The target is 50S ribosomal protein L9 from a Sporichthyaceae bacterium, possibly a single domain of it: MALEASPVKLNVKAGEAGRLFGSVTEKDVALAVRQAGGPDVDRRRIALADHIKTVGTYKVKVTLHPKVIATINLEVAKA

The binder is a nanobody that starts as: QVQLVESGGGSVQAGGSLRLSCAASGTTTSFKAAGWFRQAPGKEREGVAALWVNFGATYYADSVKGRFTVSLDNAKNTVYLQMNSLKPEDTALYYCAAATRGVNDILDPDEYTYWGQGTQVTVSA

Predicted complex (target, then binder):
Amino acid sequence: MALEASPVKLNVKAGEAGRLFGSVTEKDVALAVRQAGGPDVDRRRIALADHIKTVGTYKVKVTLHPKVIATINLEVAKA
Amino acid sequence: QVQLVESGGGSVQAGGSLRLSCAASGTTTSFKAAGWFRQAPGKEREGVAALWVNFGATYYADSVKGRFTVSLDNAKNTVYLQMNSLKPEDTALYYCAAATRGVNDILDPDEYTYWGQGTQVTVSA
């Protein structure tokens, strides 16, 4: 029996065709992780590869504990 | 309200195995963390094994790593602790615990709000 991760939701302001008015930052991800029931993660250890400019699902590595790195499914959606 | 009920404790010889169960009732879909803690006579309660519910991630005390496995069955609202290669020093009252908010130190009992009554595990030499 395996424990499956739930998507981590992040609602953002977006225009037509799902383009964000700004970028998703490490601060936004850390807050979303906390709201999903995770710890207060160090945003300097969040690995955002590129600017997230559109709605969609993105894989993001976060450190939940010094010895525990999780890959979350960050679901960026229009608010 | 929220209730946690442990079962599966008992007496076993060193090297044996036991599987603890913790059945949760009430608003279990709001739990963000769950895990197992233990307290031997004369000692402080200590974290054994726990998980962040929404992240599929677990963490273990060094003393049980490789021997114990924590898991969650969402369909049954039940958290398990599989204990293998048991040692006399594992003898303790084992508690299930859960939190409805995110926890920073997953093995810190002070971060958990809901507790079971405990189930005794006794390991004979």
């Amino acid at each position: 029996m395996a424990l499956e991760a739930s998507p981590v939701k992040l609602n953002v302001k977006a225009g037509e065709a799902g383009r964000l008015f700004g970028s998703v930052t490490e601060k936004d991800v850390a807050l979303a992780v906390r709201q999903a029931g995770g710890p207060d993660v160090d945003r300097r250890r969040i690995a955002l590869a590129d600017h997230i400019k559109t709605v969609g699902t993105y894989k993001v590595k976060v450190t939940l504990h010094p010895k525990v790195i999780a890959t979350i499914n960050l679901e960026v959606a229009k608010a | 309200q929220v209730q946690l009920v442990e079962s599966g404790g008992g007496s076993v010889q060193a090297g044996g195995s036991l599987r603890l169960s913790c059945a949760a009732s009430g608003t279990t879909t709001s739990f963000k963390a769950a895990g197992w803690f233990r307290q031997a006579p004369g000692k402080e309660r200590e974290g054994v094994a726990a998980l962040w519910v929404n992240f599929g991630a677990t963490y273990y005390a060094d003393s049980v790593k490789g021997r114990f496995t924590v898991s969650l069955d969402n369909a049954k609202n039940t958290v398990y602790l599989q204990m293998n290669s048991l040692k006399p020093e594992d003898t303790a009252l084992y508690y299930c615990a859960a939190a409805t908010r995110g926890v920073n130190d997953i093995l810190d009992p002070d971060e958990y709000t809901y507790w079971g009554q405990g189930t005794q595990v006794t390991v004979s030499a």

The target's site combines its N-terminal loop (Met1 to Val8), a helix (Val33 to Ala36), the following loop (Gly37 to Asp40), and strand residues including Leu64, His65, Val68 and Ile72. Numbering is sequential along each chain, not an antibody scheme. All structures and outcomes here are computed, not measured. Each trial makes replacements in the baseline, the best binder so far.

## Trial 1

Problem: In CDR2, Trp52 rests against target Pro39, Leu64 and Val68. Does W52Y make the binder stickier?

Solution: No, it is predicted to be far less sticky, with no reliable pose. Tyrosine's smaller ring probably covers this hydrophobic patch poorly.

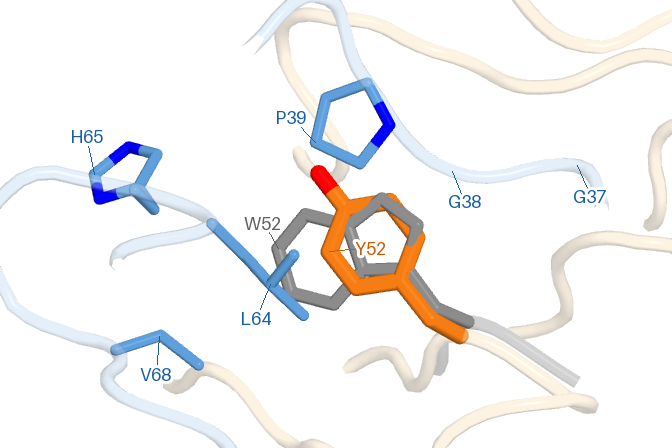
W52Y near target Pro39, Leu64 and Val68, with the old side chain gray, the new orange and target residues blue. Dashes in these pictures mark polar contacts in a single prediction; the discussion ignores those that don't recur across predictions.

## Trial 2

Problem: Binder Phe55 nestles among target Val8, Val33, Leu64 and Ile72, while binder Asn104 hydrogen-bonds to target Asp40. Does F55L with N104S raise, lower or preserve binding?

Solution: The pair sharply lowers predicted binding, and the binder's placement becomes uncertain. Leucine may underfill the pocket, or serine may fall short of Asp40.

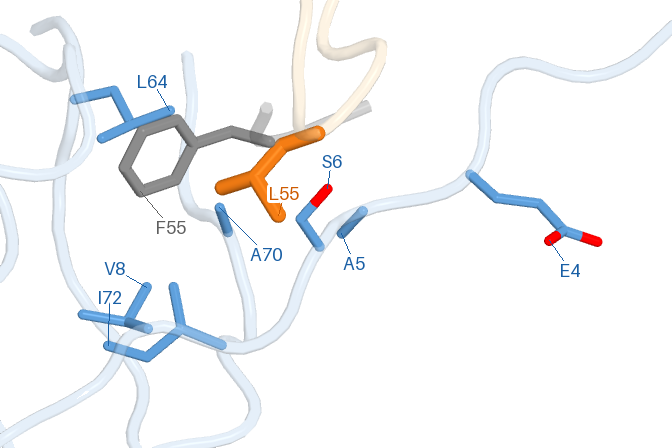
F55L overlaid on the baseline pose, near target Val8, Leu64 and Ile72.

## Trial 3

Problem: Binder Trp52 covers the target's Pro39 patch, and the backbone of CDR3's Gly102 hydrogen-bonds to target Arg34. Has binding improved with W52N and G102S?

Solution: No, modelled binding has declined steeply, leaving no convincing complex. Losing the large ring is a plausible cause, though serine may contribute.

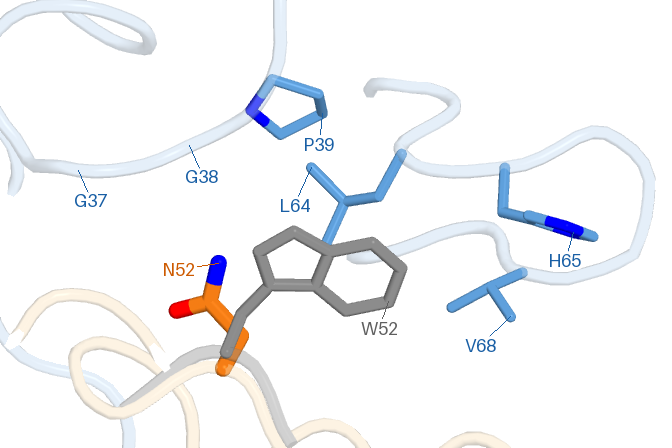
W52N overlaid on the baseline pose, near target Pro39 and Leu64.

## Trial 4

Problem: Neither Ile106 nor Asp110 in CDR3 steadily touches the target. Do I106P and D110S make the binder stickier?

Solution: Yes, it is predicted to be stickier, and both replacements join the baseline. Pro106 meets target His65, which also gains a hydrogen bond to binder Asn104's backbone. Ser110 makes no lasting contact. Proline may stiffen the loop helpfully, but neither replacement is tested alone.

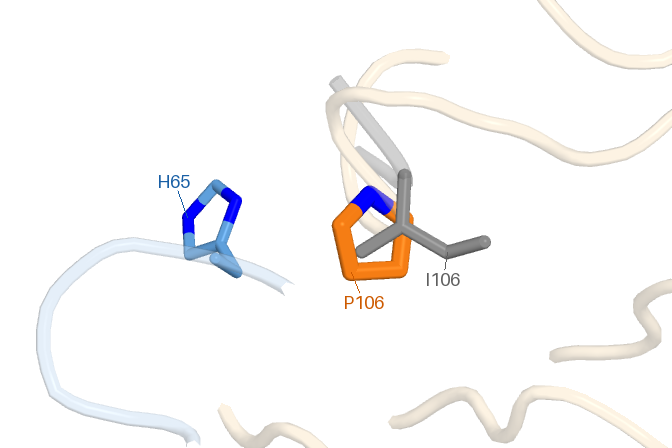
I106P beside target His65.

## Trial 5

Problem: Binder Trp52 now lies against target Pro39, Leu64 and His65. On this baseline, does W52Y raise, lower or preserve binding?

Solution: It again greatly lowers predicted binding, with no dependable pose. The altered CDR3 apparently cannot make up for tryptophan's broad surface.

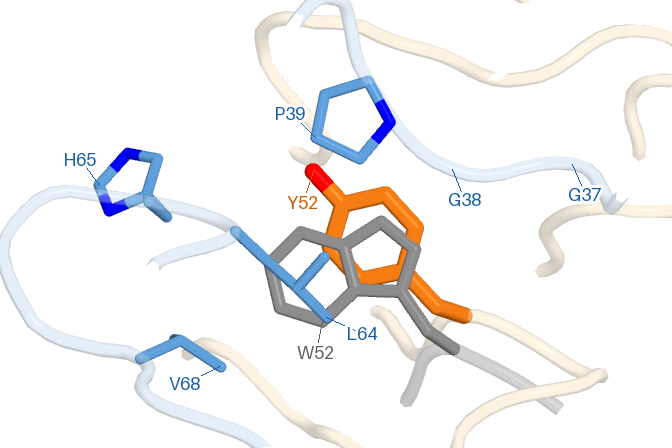
W52Y near target Pro39, Leu64 and His65.

## Trial 6

Problem: Binder Tyr59 leans on target His65 and Val68, and binder Gly102 bonds to target Arg34. Has binding improved with Y59A and G102D?

Solution: No, computed binding has fallen sharply, and no clear arrangement emerges. Alanine removes an aromatic surface, while aspartate may strain a turn suited to glycine.

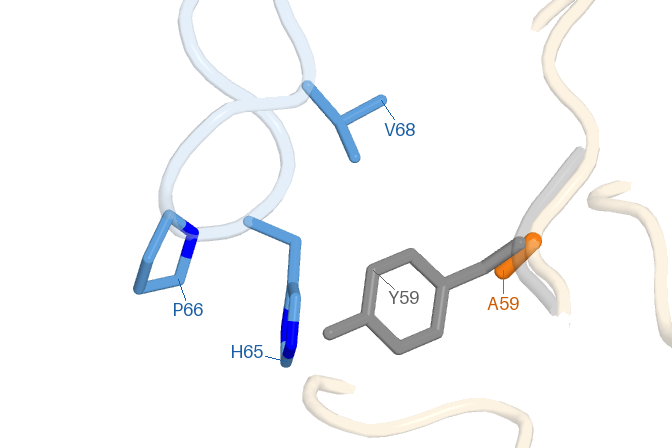
Y59A overlaid on the baseline pose, near target His65 and Val68.

## Trial 7

Problem: CDR1's Ser30 grazes target Ala2 and Glu4, while binder Gly102 bonds to target Arg34. Do S30V and G102A make the binder stickier?

Solution: No, it is predicted to be less sticky. Val30 finds no steady partner, and Ala102 trades the hydrogen bond for packing against target Arg34 and Gly37. Binder Asn104 gains a bond to Arg34 but loses its bond to target His65. The new contacts may not repay those lost.

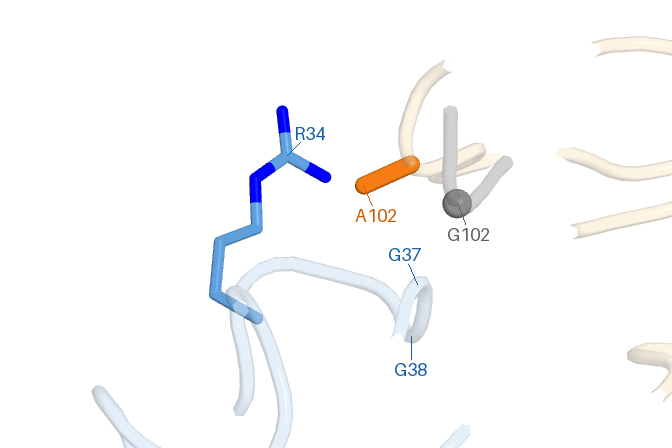
G102A beside target Arg34 and Gly37.

## Trial 8

Problem: Binder Asn104 touches target Pro39 and hydrogen-bonds to target Asp40 and His65. Does N104Y raise, lower or preserve binding?

Solution: It lowers expected binding severely, leaving the pose unresolved. A bulky ring probably cannot reproduce the compact amide's bonding around Asp40.

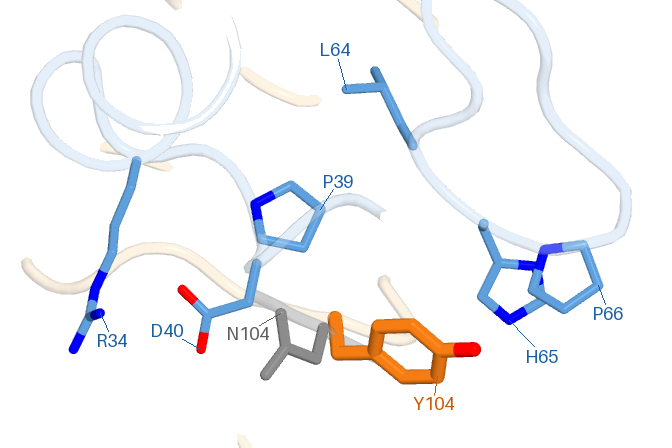
N104Y near target Pro39, Asp40 and His65.

## Trial 9

Problem: Binder Phe55 fills the pocket around target Val33, and binder Gly102 bonds to target Arg34. Has binding improved with F55H and G102K?

Solution: No, predicted binding has declined greatly, without a trustworthy pose. Histidine may be too polar for the pocket, and lysine may repel Arg34.

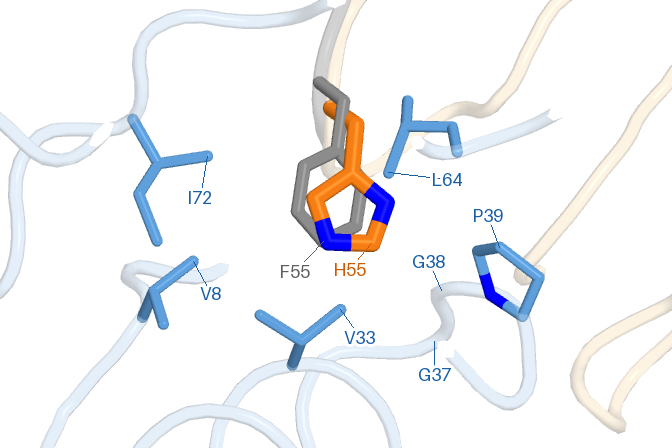
F55H overlaid on the baseline pose, near target Val8, Val33 and Ile72.

## Trial 10

Problem: Binder Tyr59 sits against target His65 and Val68. Does Y59W make the binder stickier?

Solution: No, it is modelled as far less sticky and cannot be placed with confidence. Aromatic character alone seems insufficient, so tyrosine's size or hydroxyl may matter.

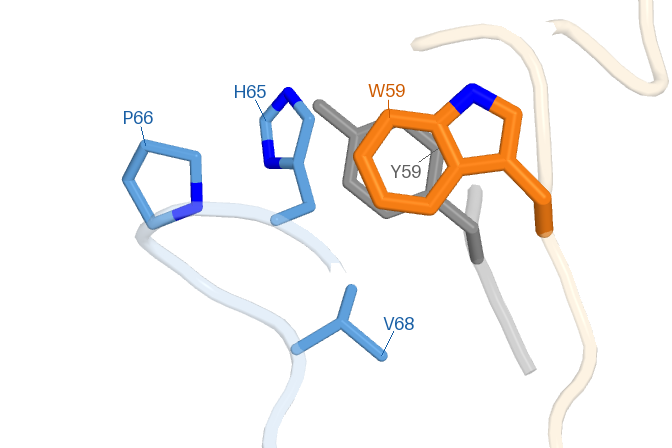
Y59W near target His65, Pro66 and Val68.

## Trial 11

Problem: Binder Ser30 brushes target Ala2 and Glu4, and CDR2's Val53 contacts target Leu3. Does S30R with V53I raise, lower or preserve binding?

Solution: The pair raises predicted binding and is carried forward. Arg30 forms a salt bridge with target Glu4 and a hydrogen bond to target Ser6. Ile53 stays against Leu3, and framework Asn74 now touches Leu3 and Glu4. A better grip on this loop seemingly outweighs CDR3's lost backbone bonds to target Arg34 and His65.

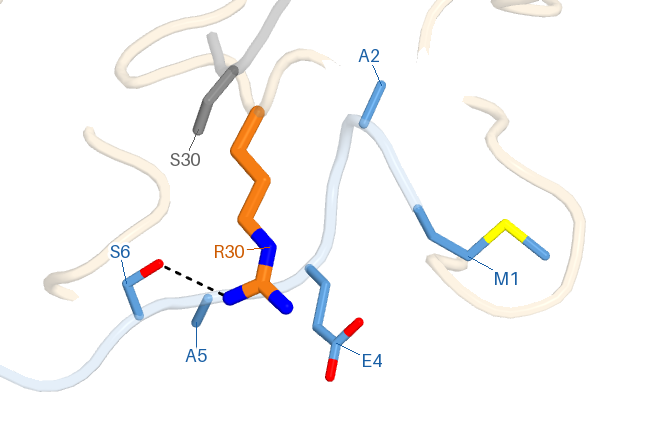
S30R near target Glu4 and Ser6.

## Trial 12

Problem: Binder Arg30 pairs with target Glu4, and CDR2's Asn54 hydrogen-bonds to the backbone of target Ser6 and Ala36. Has binding improved with R30H and N54D?

Solution: No, computed binding has dropped steeply, with no settled pose. Shorter, mostly neutral histidine likely forfeits the salt bridge, and aspartate cannot donate hydrogen bonds as asparagine does. Either could be responsible.

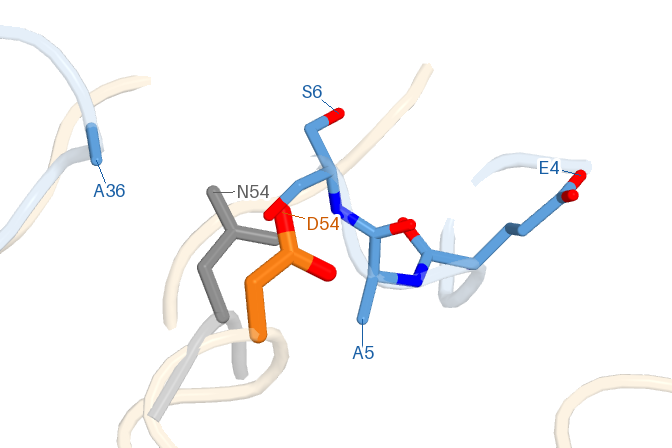
N54D overlaid on the baseline pose, near target Ser6 and Ala36.

## Trial 13

Problem: Binder Arg30 engages target Glu4 and Ser6, and binder Asn104 bonds to target Asp40. Do R30E and N104R make the binder stickier?

Solution: No, it is expected to be less sticky. Glu30 keeps a bond to Ser6 but loses the salt bridge. Arg104 forms one with Asp40, yet sits near the target's positive Arg34. Repulsion at either position may outweigh that gain.

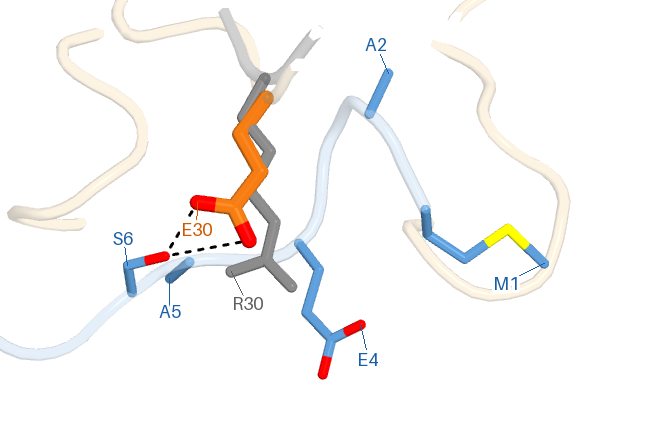
R30E near target Glu4 and Ser6.

## Trial 14

Problem: The binder's Ala34, in CDR1, has no consistent target contact. Does A34V raise, lower or preserve binding?

Solution: It raises predicted binding and enters the baseline. Val34 only skims target Leu3, but binder Ile53 reaches target Ala5, binder Gly102 regains its bond to target Arg34, and binder Val103 bonds backbone to backbone with target Gly37. The benefit is probably indirect, with valine bracing the binding loops.

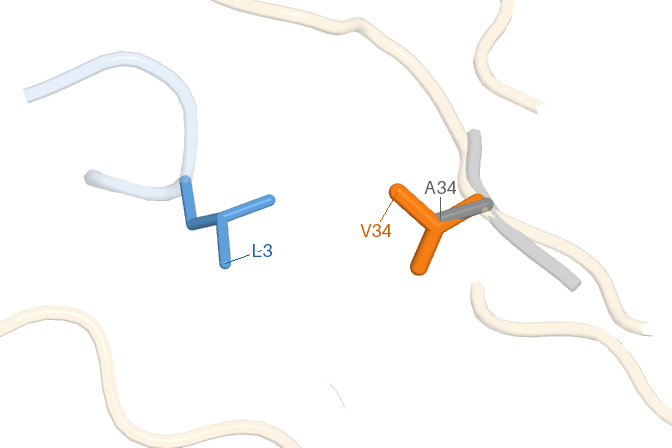
A34V beside target Leu3.

## Trial 15

Problem: CDR1's Lys32 touches target Gly37, and binder Ile53 rests on target Leu3 and Ala5. Has binding improved with K32W and I53K?

Solution: No, modelled binding has declined greatly. Trp32 covers target Ala36 and Gly37, but Lys53 makes no steady contact, and binder Arg30 loses target Glu4 and Ser6. A charge beside hydrophobic Leu3 may dislodge the target's N-terminal loop, though tryptophan's bulk could contribute.

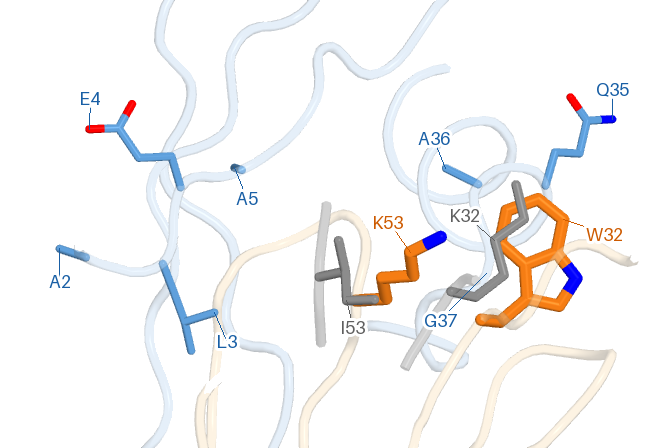
I53K and K32W near target Leu3, Ala5, Ala36 and Gly37.

## Trial 16

Problem: CDR1's Phe31 contacts target Ala2 and Leu3, sharing a backbone hydrogen bond with Ala2, while binder Pro106 now only grazes target His65. Do F31Y and P106D make the binder stickier?

Solution: No, it is predicted to be far less sticky, with no credible pose. The added hydroxyl may fit poorly, or losing proline may loosen CDR3.

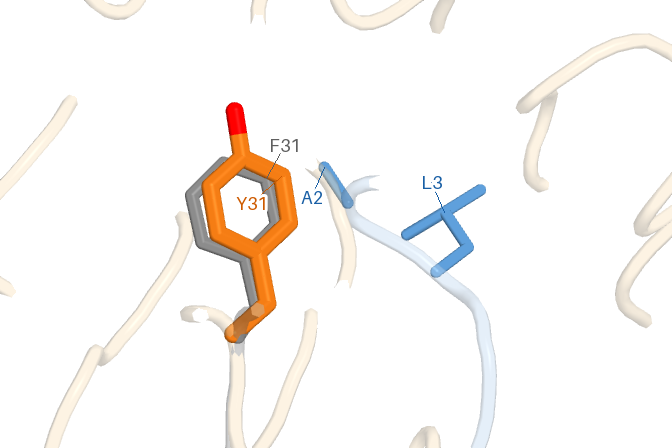
F31Y overlaid on the baseline pose, near target Ala2 and Leu3.

## What the target wants

The best design carries S30R, A34V, V53I, I106P and D110S, and is predicted to bind far better than the start, with a confidently modelled interface: QVQLVESGGGSVQAGGSLRLSCAASGTTTRFKAVGWFRQAPGKEREGVAALWINFGATYYADSVKGRFTVSLDNAKNTVYLQMNSLKPEDTALYYCAAATRGVNDPLDPSEYTYWGQGTQVTVSA

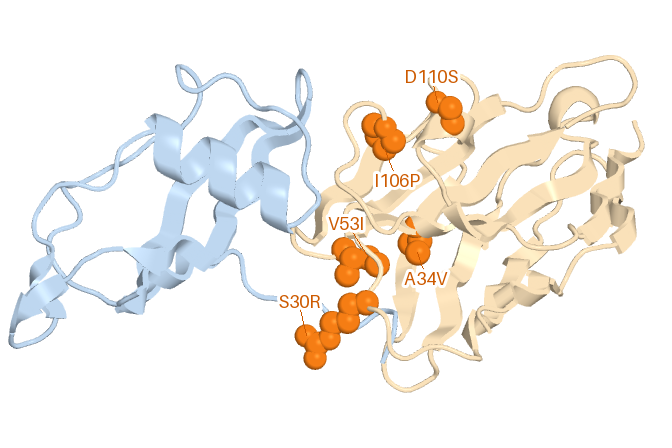
The final complex, with the target pale blue, the binder pale orange and the changed side chains as orange spheres.

The predictions favor an aromatic core in CDR2: Trp52 over target Pro39 and Leu64, Phe55 in the hydrophobic pocket, and Tyr59 against target His65 and Val68. Along the target's N-terminal loop, they favor a positive Arg30 facing target Glu4, hydrophobic Phe31 and Ile53 around target Leu3, and a neutral Asn54 bonding to the target's backbone. In CDR3, they favor Gly102, a compact Asn104 at target Asp40, and Pro106 together with Ser110, while binder Val34 seems to support the loops.

Only binder positions 34, 52, 59 and 104 are tested singly, so the other preferences are less certain. The predictions argue against resizing the core aromatics, adding charge at hydrophobic contacts, crowding binder positions 102 and 104, and placing like charges near target Glu4 or Arg34.